Substitutions in a nanobody directed at a bacterial Rieske domain

The nanobody in this study covered a surface of its target, a bacterial Rieske domain-containing protein, where glutamate-bearing strands lay beside loops rich in proline and glycine.

Target: MPEFVKVARTDDIPAGQARMVEVNGKEIALFNVGGSLHAIDNTCTHVGGPLCEGEIEGVEVTCPWHGAVFDVTTGQVLGPPAGQGVSRYNVRVDGLDIEVEV

Starting nanobody: QVQLQESGGGLVQAGGSLRLSCKASGIIFRIKIVTWYRQAPGKERELVALITRRGIIYTVDSVKGRFTISRDNVQNTVYLEMNNLKPEDTAVYYCNAWLRGSRDQYWGQGTQVTVSS

In silico complex, binder last:
Amino acid sequence: MPEFVKVARTDDIPAGQARMVEVNGKEIALFNVGGSLHAIDNTCTHVGGPLCEGEIEGVEVTCPWHGAVFDVTTGQVLGPPAGQGVSRYNVRVDGLDIEVEV
Amino acid sequence: QVQLQESGGGLVQAGGSLRLSCKASGIIFRIKIVTWYRQAPGKERELVALITRRGIIYTVDSVKGRFTISRDNVQNTVYLEMNNLKPEDTAVYYCNAWLRGSRDQYWGQGTQVTVSS
């Protein structure tokens, strides 16, 4: 059964920032978009670039290696060279804890 | 909304050079990525190179070292400098723009590049 796991505190990820967290062997990038938290795979589907290090604009993150763009709210690819999206994970806040369902 | 106009194609001998231009007009502030694709007869369209709004560049391995993408923000033009051209580079080259906050794309009409042996 999937379960929510505490991965960070709310003040660890200020608005406009991202952090990589590791949960059950998965690298997950957490994004704070205007106070809303979103979680997707950290690994770009092109050749593995780290999405948590990418530039964030609105709901879009640009992989720092070759410029692939993903929607952090859905995991959809929004620009080349990646051709496939990444997985998205449910996120919730419980008090000051950020939890991700894995 | 965005219009793209390619130019600079033509016939060239193997080993020669061409510079393609992709001039953008319209709501160009919304462009996040400009990409060059090419399509040879009977083949699928393939990515060649791209440049992001922040200047991240990607060039596919088959043309790396021979093709260089660049941008002139004053002219709103993206260039593809093609050197040491080979017959297998023969294709219609398309400029493509991806818009911020969406999957929306715009395509130019294409420009033919023909490399003779």

Residues are numbered sequentially along each chain, not by an antibody scheme. The structures and binding effects, however plausible, were computed rather than measured. Each step altered the reference, meaning the best nanobody so far, and was judged against it.

The first step was Ile56Ala, in CDR2, where isoleucine lay against the target's Pro64, His66 and Gly67. With alanine in place, the target was predicted to be engaged far less well. No reliable complex emerged, probably because a methyl group could not fill the space along this loop.

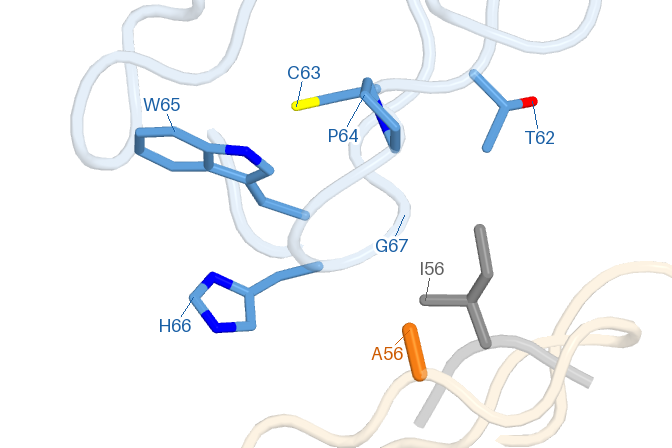
Ile56Ala beside target residues Thr62 to Gly67, with the old side chain gray, the new one orange and the target blue. The close-ups each come from a single predicted structure, whose polar contacts are dashed; the text follows the consensus of the predictions, so the two can differ.

Next came Lys32Leu and Thr52Ala. In CDR1, Lys32 formed a salt bridge with the target's Glu60, touched Val69 and hydrogen-bonded to the Leu78 backbone; in CDR2, Thr52 met the target's Gly67. In their presence, modelled binding appeared greatly diminished. The arrangement became uncertain. Leucine cannot make lysine's polar bonds, but either substitution could have been responsible.

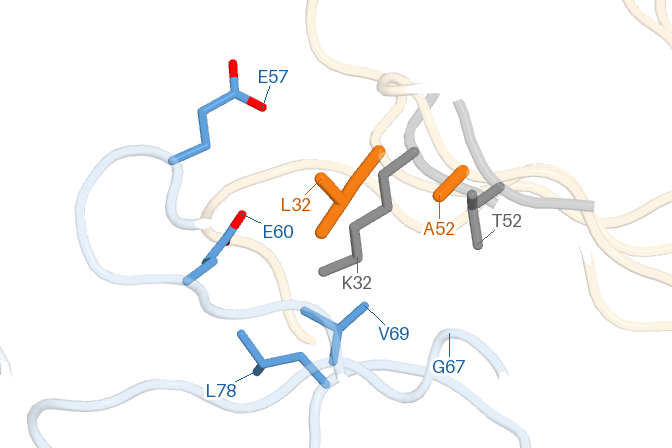
Lys32Leu and Thr52Ala near the target's Glu60, Gly67, Val69 and Leu78.

Consider Leu99Ile, at a CDR3 position with no lasting target contact. It improved predicted binding and entered the reference. Isoleucine also stayed clear of the target, so contacts did not explain the gain; its branched side chain may have steadied the loop.

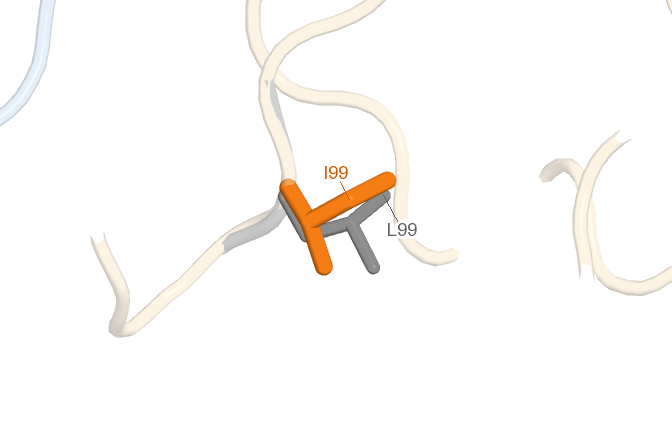
Leu99Ile, with no target residue near enough to draw.

Arg100Lys exchanged a CDR3 residue that formed a salt bridge with the target's Glu57. The variant, modelled in complex, seemed no different as a binder and was not kept. Lysine lay against Glu57 and preserved the bridge, suggesting that either positive side chain served.

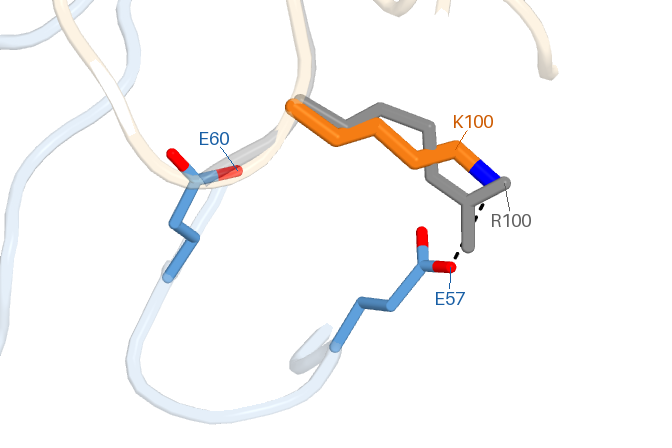
Arg100Lys with the target's Glu57 and Glu60.

Ile33Thr altered a CDR1 residue resting on the target's Gly79. Swapping it in left a far weaker predicted binder. Threonine made no lasting contact, and the nanobody's Lys32 lost its hydrogen bond to the target's Leu78. Although Leu47 now reached the target's Pro80 and Arg103 bonded to its Gln76, these gains apparently did not compensate in this background.

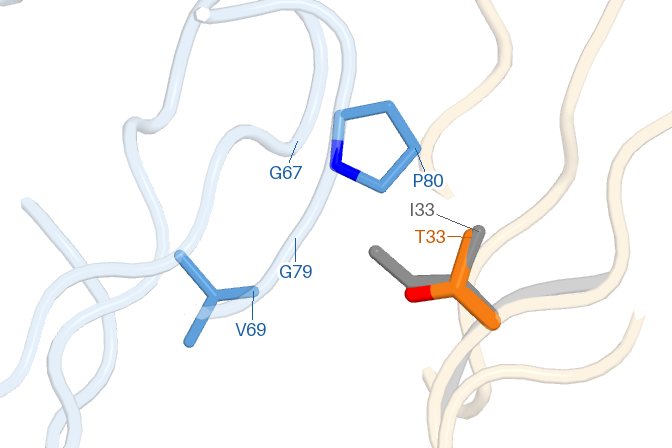
Ile33Thr near the target's Val69, Gly79 and Pro80.

Tyr58Lys was then combined with Arg103Gln. The CDR2 tyrosine lay against the target's His46, His66 and Pro81, and the CDR3 arginine against its Gln76 and Leu78. Under this pair, computed binding was far worse. No dependable complex was found, and the loss of the ring could not be separated from that of the arginine.

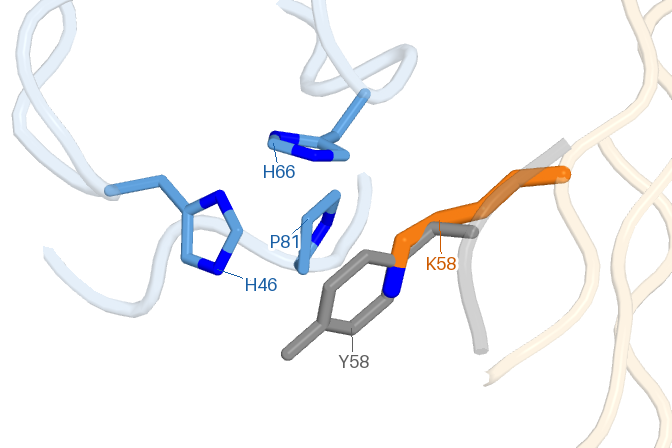
Tyr58Lys with the target's His46, His66 and Pro81.

Arg103Trp changed that arginine alone, beside the target's Gln76 and Leu78. With tryptophan in place, predicted engagement was much poorer. The nanobody found no settled position, perhaps because a rigid, neutral ring could not replace a flexible, charged chain.

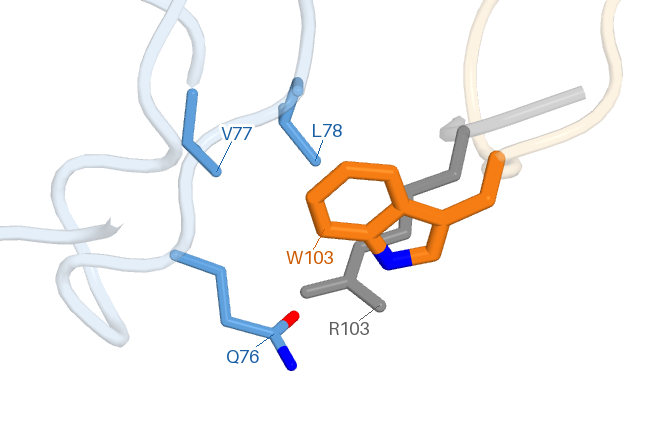
Arg103Trp beside the target's Gln76, Val77 and Leu78.

Trp98Phe concerned the CDR3 ring spanning the target's Leu78, Gly79 and Pro80. In the presence of phenylalanine, modelled binding appeared sharply diminished. The complex was poorly defined, suggesting that this stretch needed tryptophan's broader face and not merely an aromatic group.

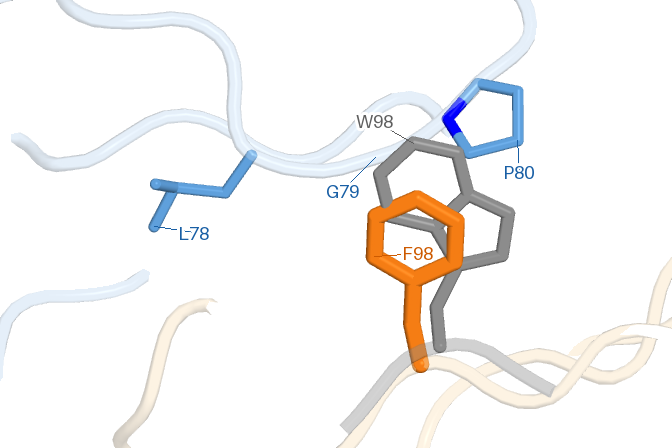
Trp98Phe with the target's Leu78, Gly79 and Pro80.

Consider next Arg54Tyr, in CDR2, where arginine lay against the target's Glu55 and formed a salt bridge with it. The substitution improved predicted binding and was carried forward. Tyrosine still touched Glu55 and also reached the target's Thr62. Covering more of the strand was probably worth more than the salt bridge, since water competes for exposed charges.

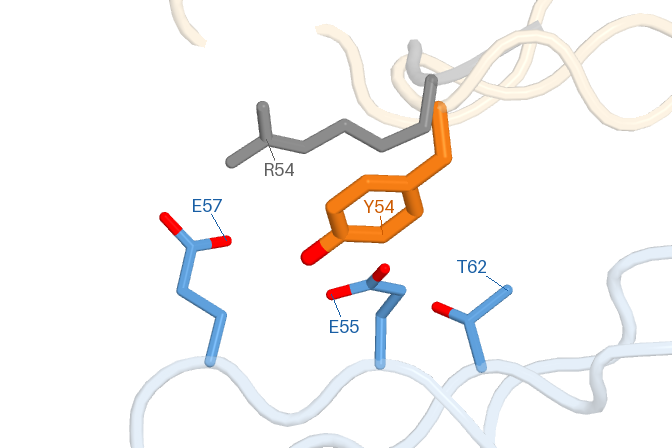
Arg54Tyr with the target's Glu55, Glu57 and Thr62.

Thr35Val and Arg53His followed together. Thr35, in CDR1, grazed the target's Pro80, while Arg53, in CDR2, formed a salt bridge with its Glu57. The modelled variant seemed a stronger binder and became the reference. Valine and histidine only brushed those respective partners, while the nanobody's Ile56 regained contact with the target's Gly67. The bridge appeared dispensable, but neither substitution could be credited alone.

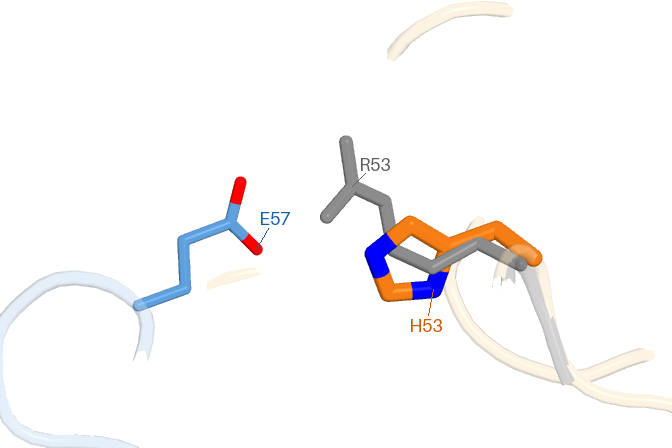
Arg53His beside the target's Glu57.

Ser102Asp altered a CDR3 residue joined to the target's Glu60 by a backbone hydrogen bond. Swapping in aspartate gave a much weaker predicted binder. The bond gave way to a faint contact, although the nanobody's His53 gained one to the target's Glu57. Repulsion between aspartate and Glu60 was a plausible cause.

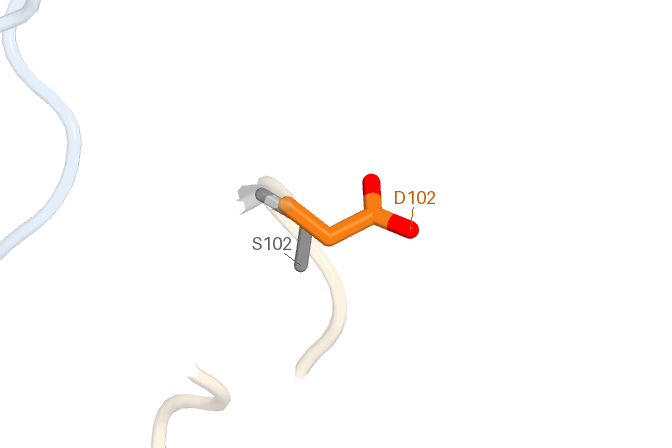
Ser102Asp, with no target residue within drawing distance.

Tyr54Phe and Ser102Thr changed the ring over the target's Glu55 and Thr62 and the serine bonded to its Glu60. Under these substitutions, computed binding was essentially unaffected, and the reference stood. Phenylalanine kept the ring's contacts and added the target's Glu57, to which the nanobody's His53 also hydrogen-bonded. Threonine only skimmed the target's Glu60 and Leu78. Unless the effects cancelled, neither tyrosine's hydroxyl nor the backbone bond at 102 was essential.

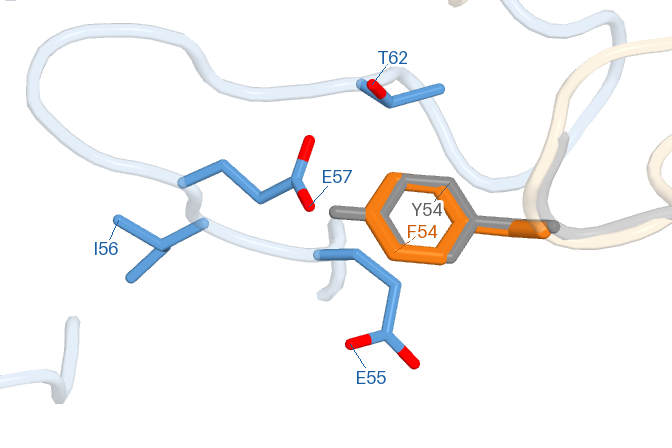
Tyr54Phe with the target's Glu55, Glu57 and Thr62.

Ser102His returned to the serine at the target's Glu60. With histidine in place, the target was predicted to be engaged far less well. No trustworthy complex resulted. Taken with aspartate and threonine, this suggested room for only a small, neutral residue.

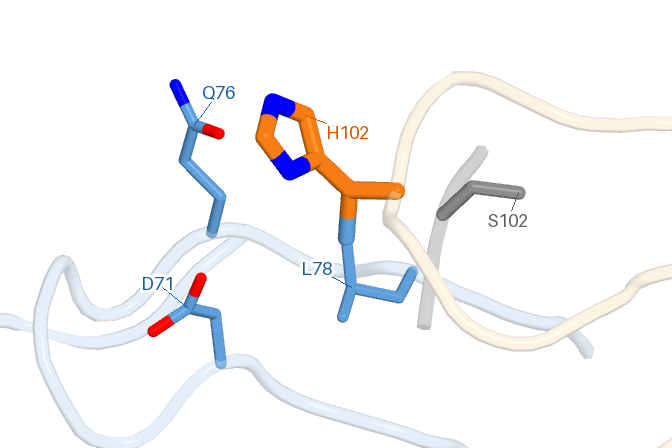
Ser102His near the target's Asp71, Gln76 and Leu78.

His53Arg and Tyr54Arg restored the original arginines, replacing a histidine that brushed the target's Glu57 and a tyrosine over its Glu55 and Thr62. In their presence, modelled binding appeared diminished. Both salt bridges returned, but the Thr62 contact vanished, again suggesting that coverage mattered more here than charge pairing.

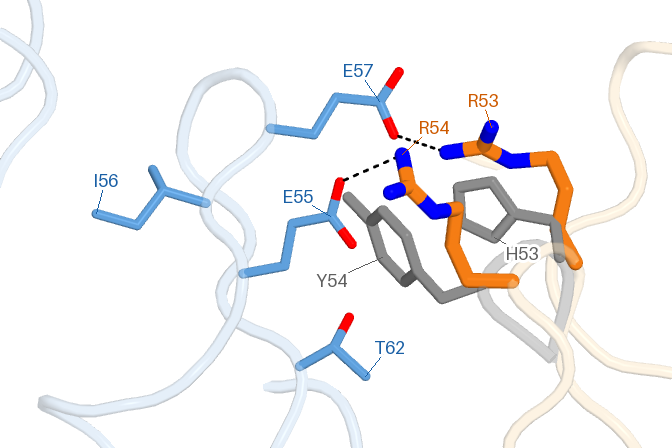
His53Arg and Tyr54Arg with the target's Glu55, Glu57 and Thr62.

Consider Tyr54Ala with Arg103Gly, which removed side chains from the target's Glu55 and Thr62 and from its Gln76 and Leu78. The pair greatly worsened predicted binding. Only glancing contacts with Glu55 and Leu78 remained. The nanobody's Thr52 also left the target's Gly67, while Lys32 regained its Val69. Lost packing at either substituted site could have explained the decline.

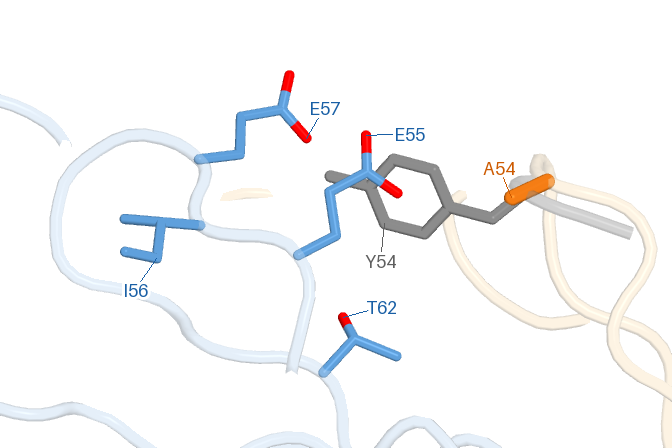
Tyr54Ala with the target's Glu55, Glu57 and Thr62.

Ile33Thr was tried again on the newer reference, where isoleucine touched the target's Gly79 and Pro80. The modelled variant seemed about equal as a binder and was not adopted. Threonine again lacked lasting contacts, but the nanobody's Lys32 kept its bond to the target's Leu78 and reached Val69. The intervening substitutions may have made the interface more tolerant.

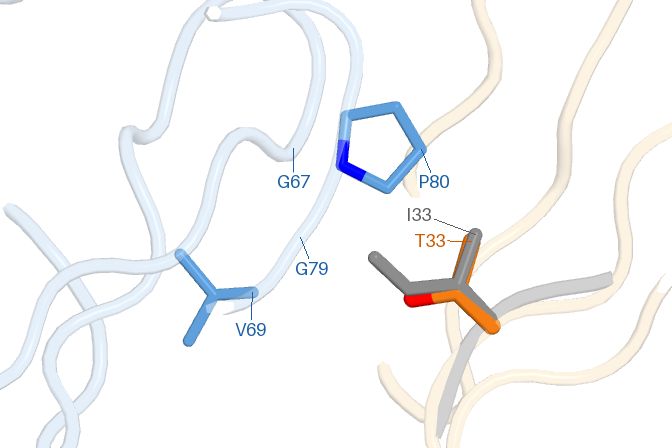
Ile33Thr in the newer reference, near the target's Val69, Gly79 and Pro80.

Tyr58Lys was next paired with Gly101His. Tyrosine lay against the target's His46, His66 and Pro81, now hydrogen-bonding to His46, while the CDR3 glycine made a backbone hydrogen bond to the target's Glu60. Swapping both in left a far weaker predicted binder, with no dependable placement. Both variants carrying Lys58 had fared badly, which cast suspicion on it, though it was never tested alone.

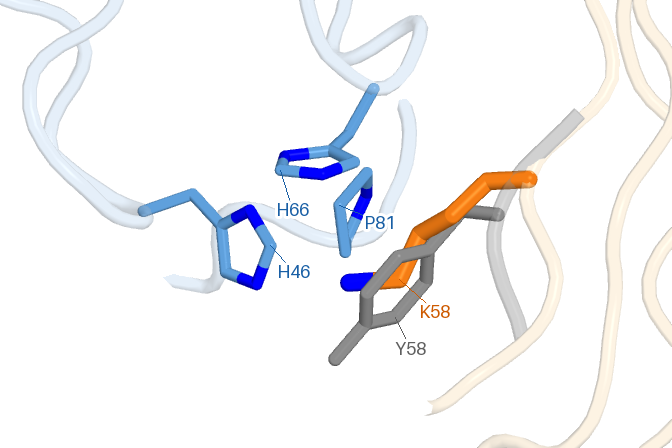
Tyr58Lys in the newer reference, with the target's His46, His66 and Pro81.

Leu50Phe enlarged a CDR2 residue nestled against the target's Pro80 and Pro81. Under this substitution, computed binding was far worse. The complex could not be modelled with assurance, probably because the ring crowded the rigid prolines.

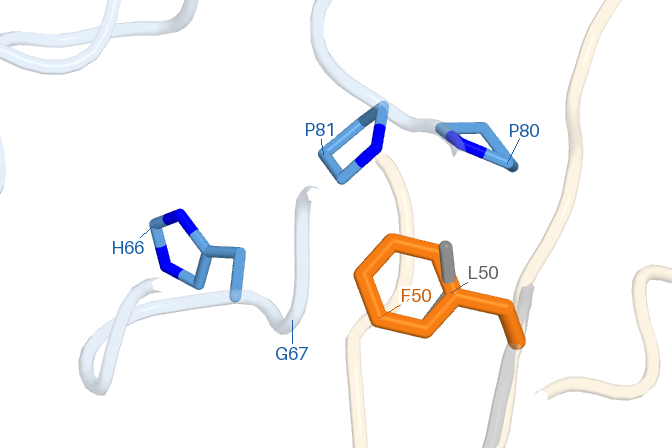
Leu50Phe, laid onto the earlier design's pose, with the target's His66, Gly67, Pro80 and Pro81.

The best design overall carried Thr35Val, Arg53His, Arg54Tyr and Leu99Ile. It was predicted to bind far better than the starting nanobody, through a confidently modelled interface.

Final nanobody: QVQLQESGGGLVQAGGSLRLSCKASGIIFRIKIVVWYRQAPGKERELVALITHYGIIYTVDSVKGRFTISRDNVQNTVYLEMNNLKPEDTAVYYCNAWIRGSRDQYWGQGTQVTVSS

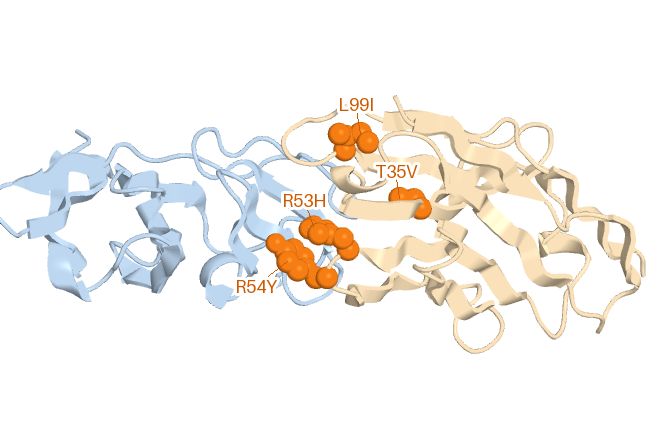
The final complex, with the target pale blue, the nanobody pale orange and the substituted side chains as orange spheres.

The predictions favored closely fitted side chains over the target's loops. On the nanobody, these were tryptophan at 98 across the target's Leu78 to Pro80, leucine at 50 against its paired prolines, isoleucine at 56 beside its Pro64, His66 and Gly67, and arginine at 103 along its Gln76 and Leu78. Tyrosine at 58 and lysine at 32 also seemed worth keeping, though they were only changed in pairs. Isoleucine was preferred to leucine at 99, away from the target, and was the safer choice at 33.

Along the target's acidic strands, the predictions favored an aromatic ring at nanobody position 54 over arginine, accepted either arginine or lysine at 100, and preferred a small, neutral residue at 102. They argued against shrinking residues 56 or 98, adding bulk at 50, putting tryptophan at 103 or aspartate or histidine at 102, and assuming that every target glutamate needed a positive partner.